Mutating a minibinder against a MarR family regulator

The target is a MarR family transcriptional regulator from Polynucleobacter.

Target sequence: MLEYLSKIDKARSINKSYHLNDRQVLILDYICEKYLTNKACHVKEIILLKTVGSQATLHAVTKELARLDLIKVGIDSVDNRIKNVLPTSLALKRLKTLVAIFMDSP

Starting binder sequence: MSEEEKREMRYQQLLKLLKLVALLNGVSEKEAEDFAKEVMKRYKDPDFRRSLSQFIVNFFKRKLSQ

The two are predicted to dock like this:
């Protein structure tokens, strides 16, 4: 079996163990990317990701990720009309597990 | 959803995951984006796919050992 495909299969297994479907993985990883690059992530930006889903679908994804304790949504300290989104420590643990799969050498 | 939409979504998942792998290994955002795109471009080469994990590990070991 090709090593690359084995790592993809392992990564998909990890995401399944966190109860994530494909759309939820995309949104969670978008949030993690913003966090790692020191960029703000707002609910408004997430629900406008048209390539991932409809606005209603993306609202539901955001709520489910919060229910799974993978993100936290909070009111911005400066502008209370803004909802900030951050990954939780559980989400970062998942991410580190995924990275370890790709860094694992025989 | 359609089979094409599923394939595109999974392509984007992998592209993002590779970028995150690079970011956690301490490269710049630009370098991480370029790394992810290069891996996805080379993914069609059977020889590259067979040794990809070693390529990834070797690419980032230099950065971690500084």
């Amino acid at each position: 079996m090709l090593e690359y495909l084995s790592k993809i299969d392992k990564a998909r297994s990890i995401n399944k163990s966190y109860h994530l479907n494909d759309r939820q993985v995309l949104i969670l990883d978008y949030i993690c990317e913003k966090y790692l690059t020191n960029k703000a992530c707002h609910v408004k930006e997430i629900i406008l990701l048209k390539t991932v889903g409809s606005q209603a679908t993306l609202h539901a994804v955001t709520k489910e990720l919060a229910r799974l304790d993978l993100i936290k949504v909070g009111i911005d300290s400066v502008d209370n009309r803004i909802k900030n989104v951050l990954p939780t420590s559980l989400a970062l643990k998942r991410l580190k597990t995924l990275v370890a799969i790709f860094m694992d050498s025989p | 959803m359609s089979e094409e939409e599923k394939r595109e979504m999974r392509y984007q998942q992998l592209l993002k995951l590779l970028k995150l792998v690079a970011l956690l290994n301490g490269v710049s955002e630009k370098e991480a984006e370029d790394f992810a795109k290069e891996v996805m471009k080379r993914y069609k080469d059977p020889d590259f796919r067979r040794s990809l994990s070693q390529f990834i590990v070797n690419f980032f070991k230099r950065k971690l050992s500084q």

All structures and effects on binding here are computed from a predicted interface, and none is measured.

What happens to the starting binder with Leu23→Gly + Glu29→Gln + Arg50→Ala + Ser53→Asn? Leu23 rests on target Leu36 and Thr37, Glu29 forms a salt bridge with target Lys39, Arg50 grazes the target's N-terminus, and Ser53 hydrogen-bonds to target Glu3. The variant is computed to be strongly unfavorable, with no reliable bound pose. Glycine may cost both packing and helix stability, though any of the four mutations could contribute.

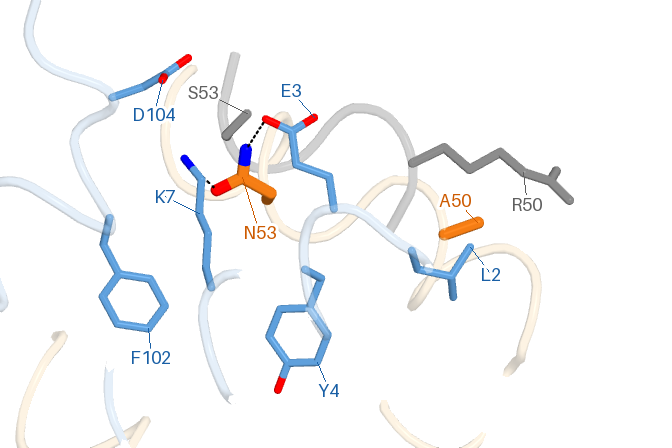
Ser53→Asn and Arg50→Ala near target Leu2 and Glu3, with old side chains gray, new ones orange and target residues blue. Here and below, any dashes link polar atoms that lie close in one sampled model; the text counts only contacts that most of the models share.

How does Met9→Lys + Leu20→Val + Arg49→Ser + Leu52→Glu fare? Met9 touches target Asp22, Arg23 and Leu26, and Leu20 sits among target Asp29, Cys32, Glu33 and Leu95. Arg49 and Leu52 both meet target Tyr4. This set is also computed to be strongly unfavorable, and the binder's placement becomes uncertain. Shortening two contacting side chains and charging two others probably removes too much nonpolar packing.

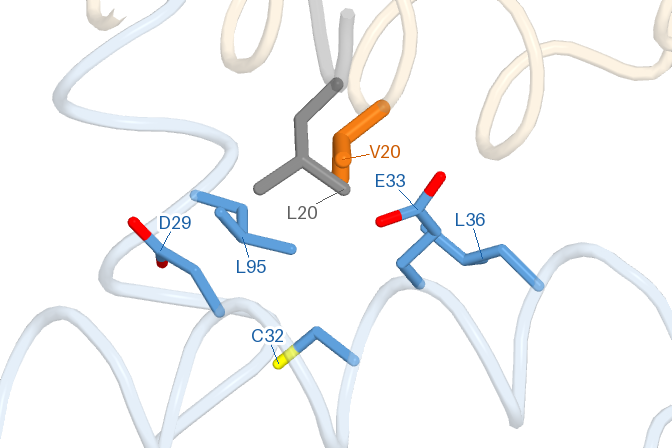
Leu20→Val among target Asp29, Cys32, Glu33 and Leu95.

What if only the third helix changes, with Arg49→Gln + Leu52→Phe + Ser53→Tyr? The old residues cover target Leu2, Glu3 and Tyr4. The change is computed to be favorable and gives the best design so far. Gln49 keeps its predecessor's partners, Phe52 extends to target Lys7 and Phe102, and Tyr53 lies against target Asp104, Ser105 and Pro106. Both aromatic residues make backbone hydrogen bonds to target Glu3. They plausibly help by spanning the two ends of the target chain.

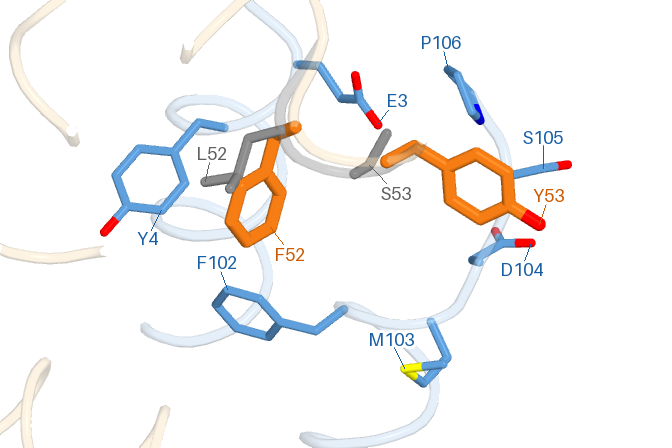
Ser53→Tyr and Leu52→Phe near target Glu3, Tyr4, Phe102 and Pro106.

How do those positions respond to Gln49→Leu + Phe52→Leu + Tyr53→Lys, which replaces the glutamine on target Leu2 and Tyr4 and both spanning rings? The result is computed to be unfavorable. Leu52 reaches only target Tyr4, Lys53 misses target Pro106, and the hydrogen bonds to target Glu3 disappear. This supports the idea that the rings' reach matters, and both are retained.

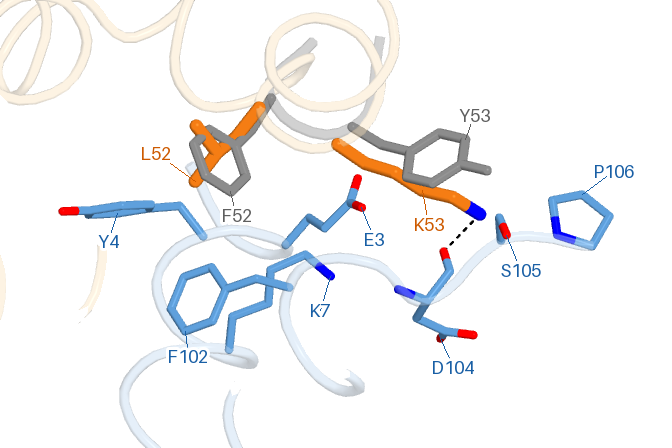
Tyr53→Lys and Phe52→Leu near target Tyr4, Lys7, Asp104 and Pro106.

What about Arg10→Asp + Val21→Met + Leu24→Lys on the first helix? Arg10 pairs with target Asp22, Val21 touches target Val99 and Phe102, and Leu24 nestles among target Leu36, Leu95 and Val99. Computed to be strongly unfavorable, the variant has no dependable pose. Likely causes include one acid facing another and a lysine charge in a hydrophobic patch.

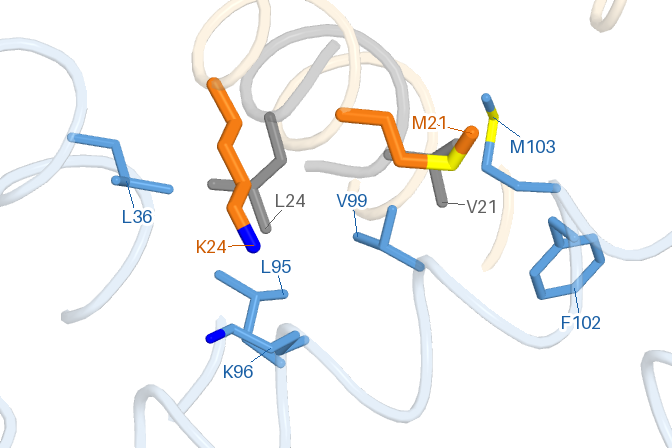
Val21→Met and Leu24→Lys near target Leu36, Leu95, Val99 and Phe102.

Where does Leu14→Ser + Leu20→Glu + Arg50→Trp lead? Leu14 contacts target Tyr4 and Ile8, Leu20 lies beside target Asp29 and Glu33, and Arg50 is peripheral. The combination is computed to be strongly unfavorable, and no clear binding mode emerges. Glu20 would bring a negative charge next to two target acids, a plausible cause that is not tested alone.

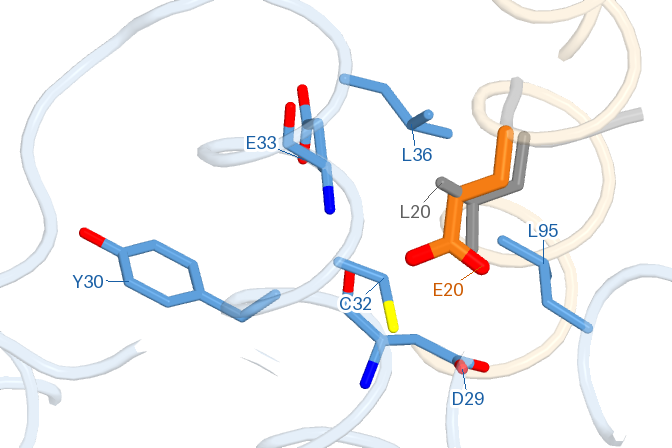
Leu20→Glu, overlaid on the earlier design's pose, near target Asp29, Cys32 and Glu33.

What would you expect from Met9→Lys + Lys16→Tyr + Asn25→Phe? Met9 leans on target Asp22 and Arg23, Lys16 touches target Asp29 and pairs with target Glu33, and Asn25 meets target Met103. The effect is computed to be strongly unfavorable, leaving the complex uncertain. Tyrosine cannot replace lysine's salt bridge, which may be part of the reason.

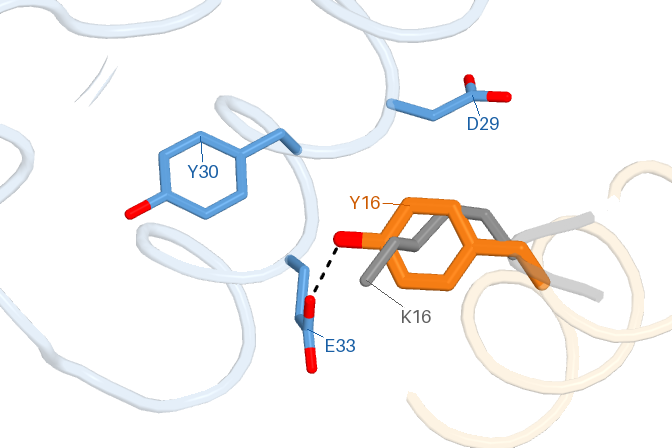
Lys16→Tyr beside target Asp29, Tyr30 and Glu33.

And Arg10→Phe + Phe52→Gly + Tyr53→Ile, which replaces the partner of target Asp22 and the rings on target Tyr4 and Pro106? This too is computed to be strongly unfavorable. Phe10 touches target Ile8, Gly52 has no lasting contact, and Ile53 takes over Phe52's partners. Binder Gln13 also loses its hydrogen bond to the backbone of target Asp22, suggesting that the disturbance spreads.

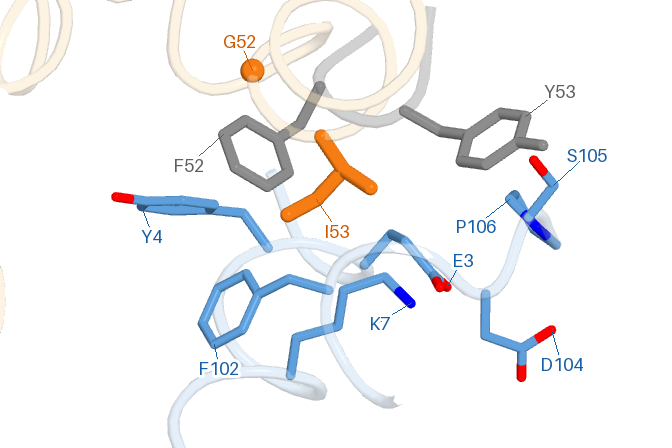
Tyr53→Ile and Phe52→Gly near target Glu3, Tyr4, Lys7 and Phe102.

What follows from Gln13→Leu + Leu17→Val + Gln49→Ser + Phe52→Leu? Gln13 hydrogen-bonds to target Asp22, Leu17 rests on target Leu98 and Phe102, and Gln49 and Phe52 share target Tyr4. The variant is computed to be strongly unfavorable. Leu13 and Val17 keep the same neighbors, minus the hydrogen bonds, while Ser49 and Leu52 all but leave the target. A loosened third helix is a likely contributor.

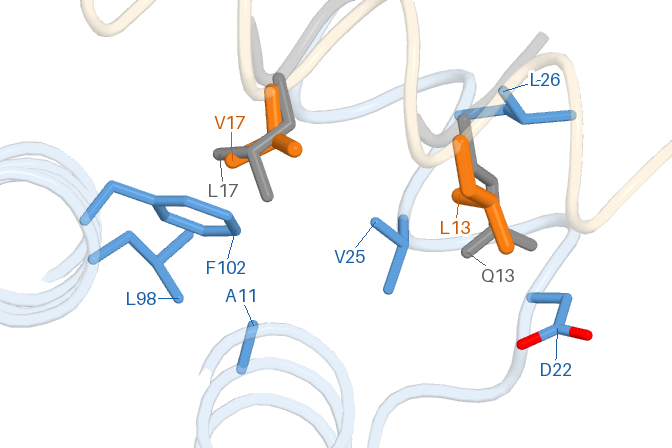
Gln13→Leu and Leu17→Val near target Asp22, Val25, Leu98 and Phe102.

How does Gln13→Met + Leu14→Lys + Lys16→Arg compare? Gln13 sits against target Asp22, Val25 and Leu26, Leu14 against target Tyr4 and Ile8, and Lys16 against target Asp29 and Glu33. Computed to be favorable, this becomes the best design so far. Met13 keeps the packing without the hydrogen bonds, Lys14 still touches target Ile8, and Arg16 retains the salt bridge while reaching target Tyr30. Binder Gln49 gains a backbone hydrogen bond with target Glu3. Methionine may suit its partly nonpolar site, but the credit cannot be divided.

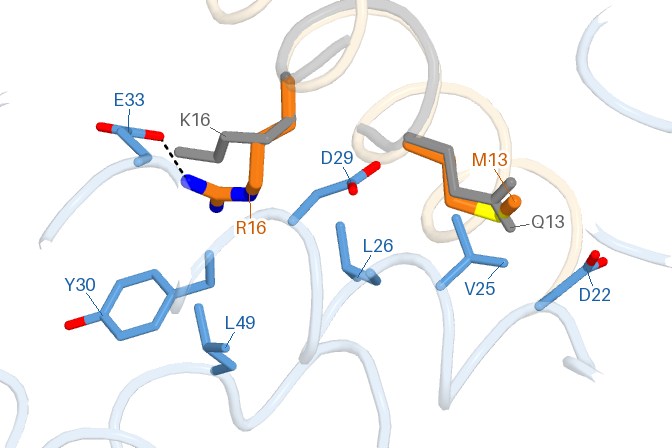
Gln13→Met and Lys16→Arg near target Val25, Leu26, Tyr30 and Glu33.

What does Gln12→Leu + Lys14→Arg + Leu24→Val do? Gln12 skims target Leu26, Lys14 touches target Ile8, and Leu24 meets target Leu36, Leu95 and Val99. The effect is computed to be roughly neutral, so the mutations are not kept. Leu12 stays marginal, Arg14 keeps its partner, and Val24 no longer reaches target Leu36. Binder Arg10 loses its salt bridge while binder Met9 gains target Leu26, so small changes may cancel.

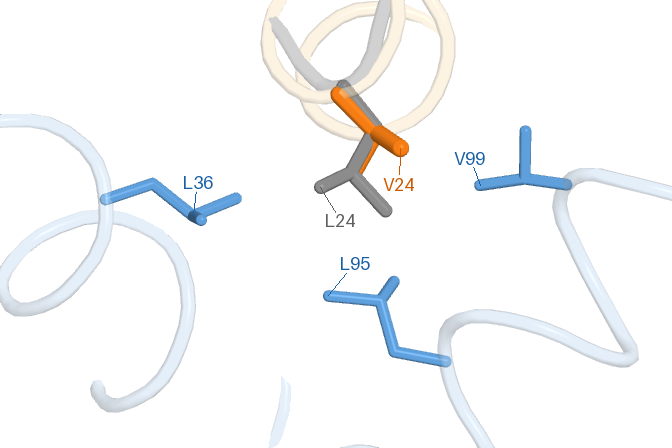
Leu24→Val beside target Leu36, Leu95 and Val99.

What comes of Leu18→His + Leu24→Met + Val27→Leu + Val39→Ile? Leu18 touches target Phe102, Leu24 occupies the patch around target Leu95, Val27 sits free of the target in a loop, and Val39, on the second helix, meets target Tyr4. The variant is computed to be favorable and takes over as the best design so far. His18 adds a hydrogen bond to target Tyr4, and Met24 extends to target Lys96. Leu27 and Ile39 gain no partners, but binder Gln49 gains a backbone hydrogen bond with target Tyr4. A fuller hold on that tyrosine may explain the improvement.

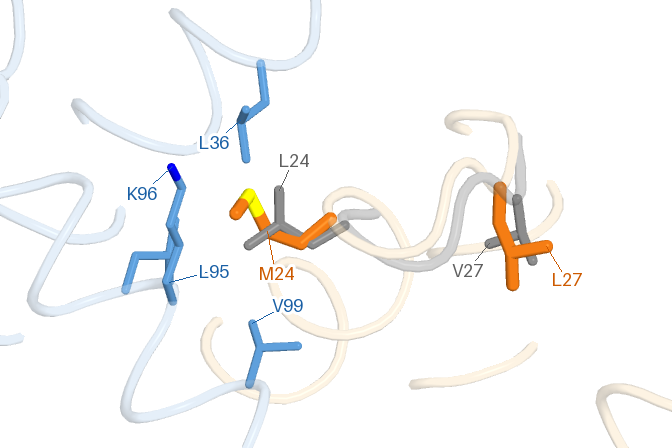
Leu24→Met and Val27→Leu, shown with target Leu36, Leu95, Lys96 and Val99.

How about Lys19→Pro + Leu20→Glu + Glu29→Pro? Lys19 and Glu29 form salt bridges with target Glu33 and Lys39, respectively, and Leu20 fills the site by target Cys32. The set is computed to be strongly unfavorable, with no trustworthy pose. Prolines probably disrupt both helices, and Glu20 would again face target acids.

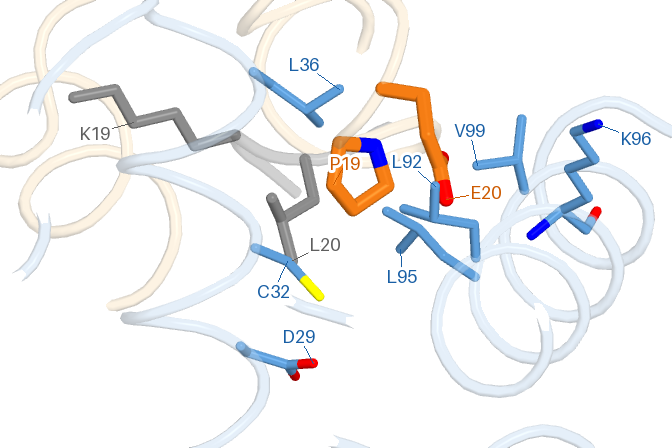
Leu20→Glu and Lys19→Pro, overlaid on the earlier design's pose, near target Asp29, Cys32 and Leu95.

Which way does Met13→Phe + Leu17→Ile + Gln49→Ser + Phe52→Leu go? Met13 contacts target Asp22, Val25 and Leu26, Leu17 contacts target Leu98 and Phe102, and Gln49 and Phe52 hold target Glu3 and Tyr4. It is computed to be strongly unfavorable. Phe13 shifts toward target Ile8 and Arg12, and Ile17 keeps its partners. Ser49 disengages and Leu52 touches only target Lys7, again suggesting a cost to releasing the target's N-terminus.

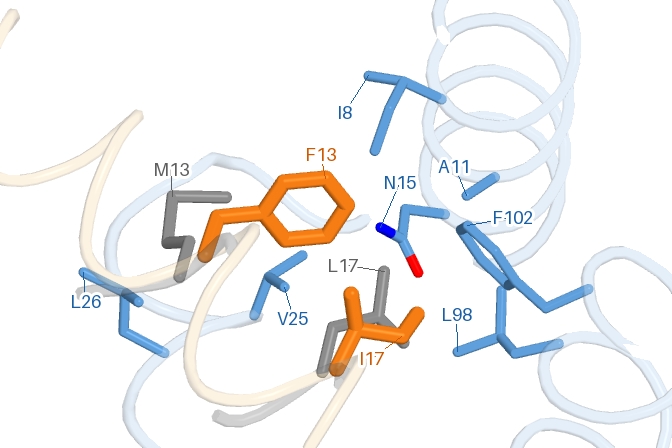
Met13→Phe and Leu17→Ile near target Ile8, Val25, Leu98 and Phe102.

What is the effect of Met9→Trp + Arg10→Lys + Arg16→His + Glu29→Val? Met9 touches target Asp22, Arg23 and Thr51, and the others pair with target Asp22, Glu33 and Lys39, in that order. The variant is computed to be about neutral and is set aside. Trp9 adds target Leu26, Lys10 preserves the salt bridge, His16 hydrogen-bonds to target Glu33, and Val29 keeps only target Thr37. Added packing and relief of repulsion between binder Glu29 and target Glu33 may offset the lost ion pairs.

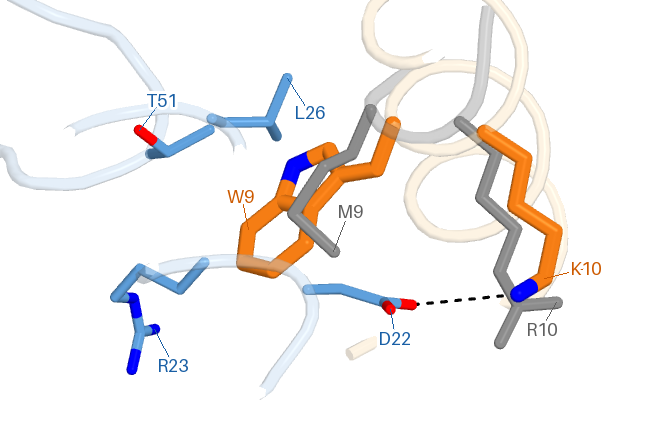
Met9→Trp and Arg10→Lys near target Asp22, Arg23, Leu26 and Thr51.

What if we make Arg10→Trp + Met13→Ile + Pro46→Ile? Arg10 pairs with target Asp22, Met13 lies on that same acid and target Val25 and Leu26, and Pro46 brushes target Leu2. Predicted binding is essentially unchanged, and the best design so far stands. Trp10 rests on target Ile8 and Arg12, Ile13 keeps methionine's partners, and Ile46 settles on target Leu2 as binder Gln49 leaves it. The salt bridge at position 10 appears replaceable.

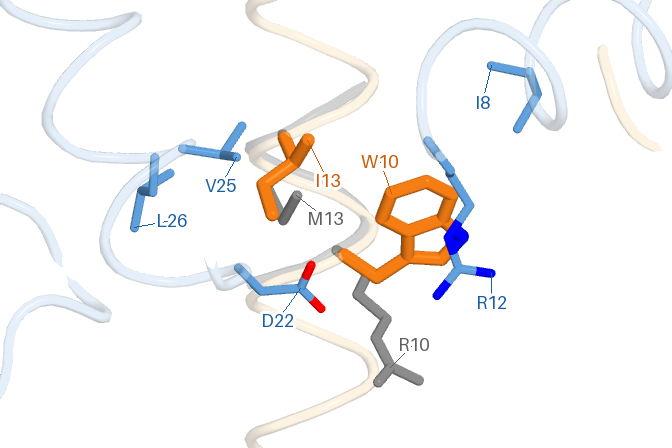
Met13→Ile and Arg10→Trp near target Ile8, Arg12, Asp22 and Val25.

How does the binder take Arg16→Lys + Leu20→Glu + Met24→Lys + Gln49→Ser? Arg16 and Leu20 adjoin target Asp29 and Glu33, Met24 covers the patch around target Leu95, and Gln49 bonds to the target's N-terminal backbone. The outcome is computed to be strongly unfavorable, and the binder cannot be placed reliably. Lys16 is tolerated in earlier designs, so suspicion falls on the new charges at 20 and 24 and the shortened residue 49.

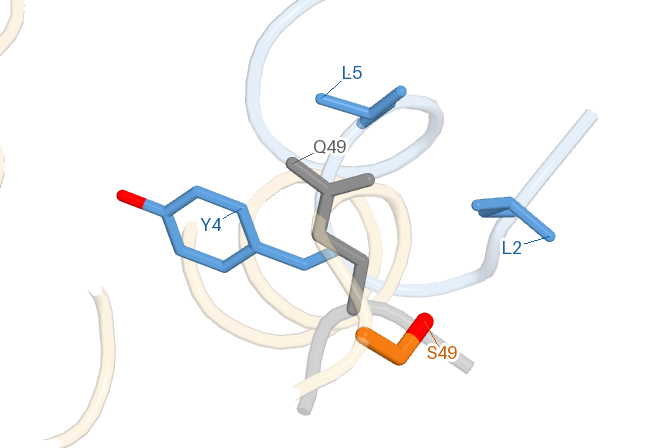
Gln49→Ser, overlaid on the earlier design's pose, near target Leu2, Tyr4 and Leu5.

What do you predict for Glu29→His + Arg50→Val + Phe52→Arg? Glu29 pairs with target Lys39, Arg50 now touches target Leu2, and Phe52 sits among target Glu3, Tyr4, Lys7 and Phe102. The variant is computed to be unfavorable. His29 hydrogen-bonds to target Glu33 and Lys39, and Val50 meets target Glu3, Tyr4 and Lys7, but Arg52 finds no stable partner. Losing the ring seems to outweigh the gains.

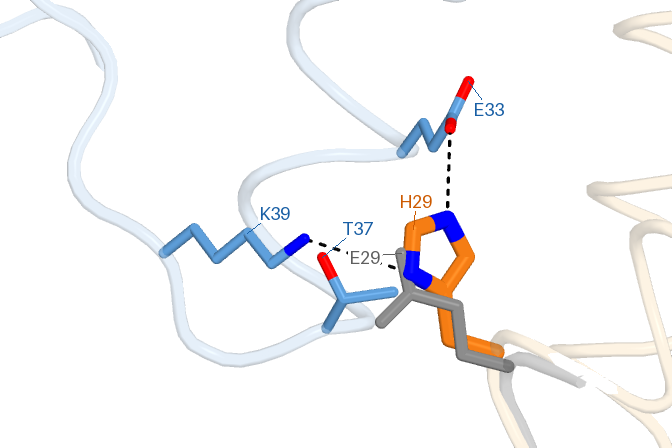
Glu29→His beside target Glu33, Thr37 and Lys39.

What happens with Met9→Ala + Arg16→Glu + Phe60→His? Met9 contacts target Asp22, Arg23 and Thr51, Arg16 pairs with target Glu33, and Phe60 rests on target Met103. These mutations are computed to be strongly unfavorable, leaving no convincing pose. Glu16 probably repels target Asp29 and Glu33, and the other two mutations may weaken packing.

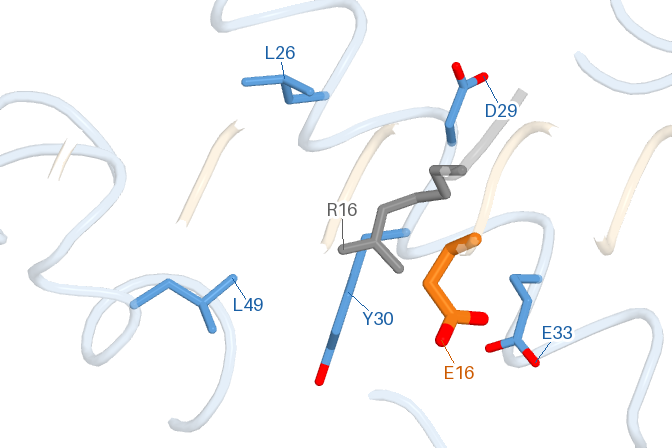
Arg16→Glu near target Asp29, Tyr30 and Glu33.

The best design overall carries Gln13→Met + Leu14→Lys + Lys16→Arg + Leu18→His + Leu24→Met + Val27→Leu + Val39→Ile + Arg49→Gln + Leu52→Phe + Ser53→Tyr. It is computed to be far more favorable than the start, with a confidently predicted interface.

Final binder sequence: MSEEEKREMRYQMKLRLHKLVALMNGLSEKEAEDFAKEIMKRYKDPDFQRSFYQFIVNFFKRKLSQ

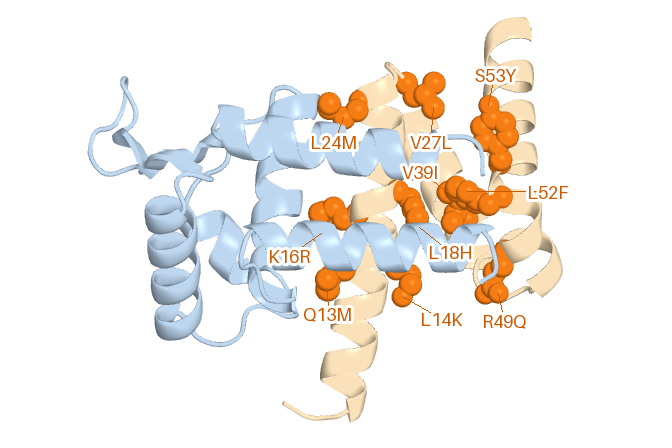
The final complex, with the target pale blue, the binder pale orange and the side chains that differ from the start as orange spheres.

So what does this target want from a binder? Since the mutations come in groups, each preference is an inference. Along the binder's first helix, the predictions favor a nonpolar face: Met13 on target Val25 and Leu26, Leu17 and Val21 on target Phe102, and Leu20 and Met24 around target Leu95. Beside it, they favor positive residues at 16 and 19 facing target Glu33, although a hydrogen-bonding histidine at 16 appears tolerated. Positions 10 and 29 allow some variety.

The predictions also favor engaging both ends of the target chain. Binder His18, Gln49 and Phe52 gather around target Tyr4, while aromatic rings at 52 and 53 reach target Phe102 and the C-terminal tail. They disfavor variants with an acid at 16 or 20, lysine at 9 or 24, serine at 49, proline or glycine at helical contact positions, or the loss of the ring at 52.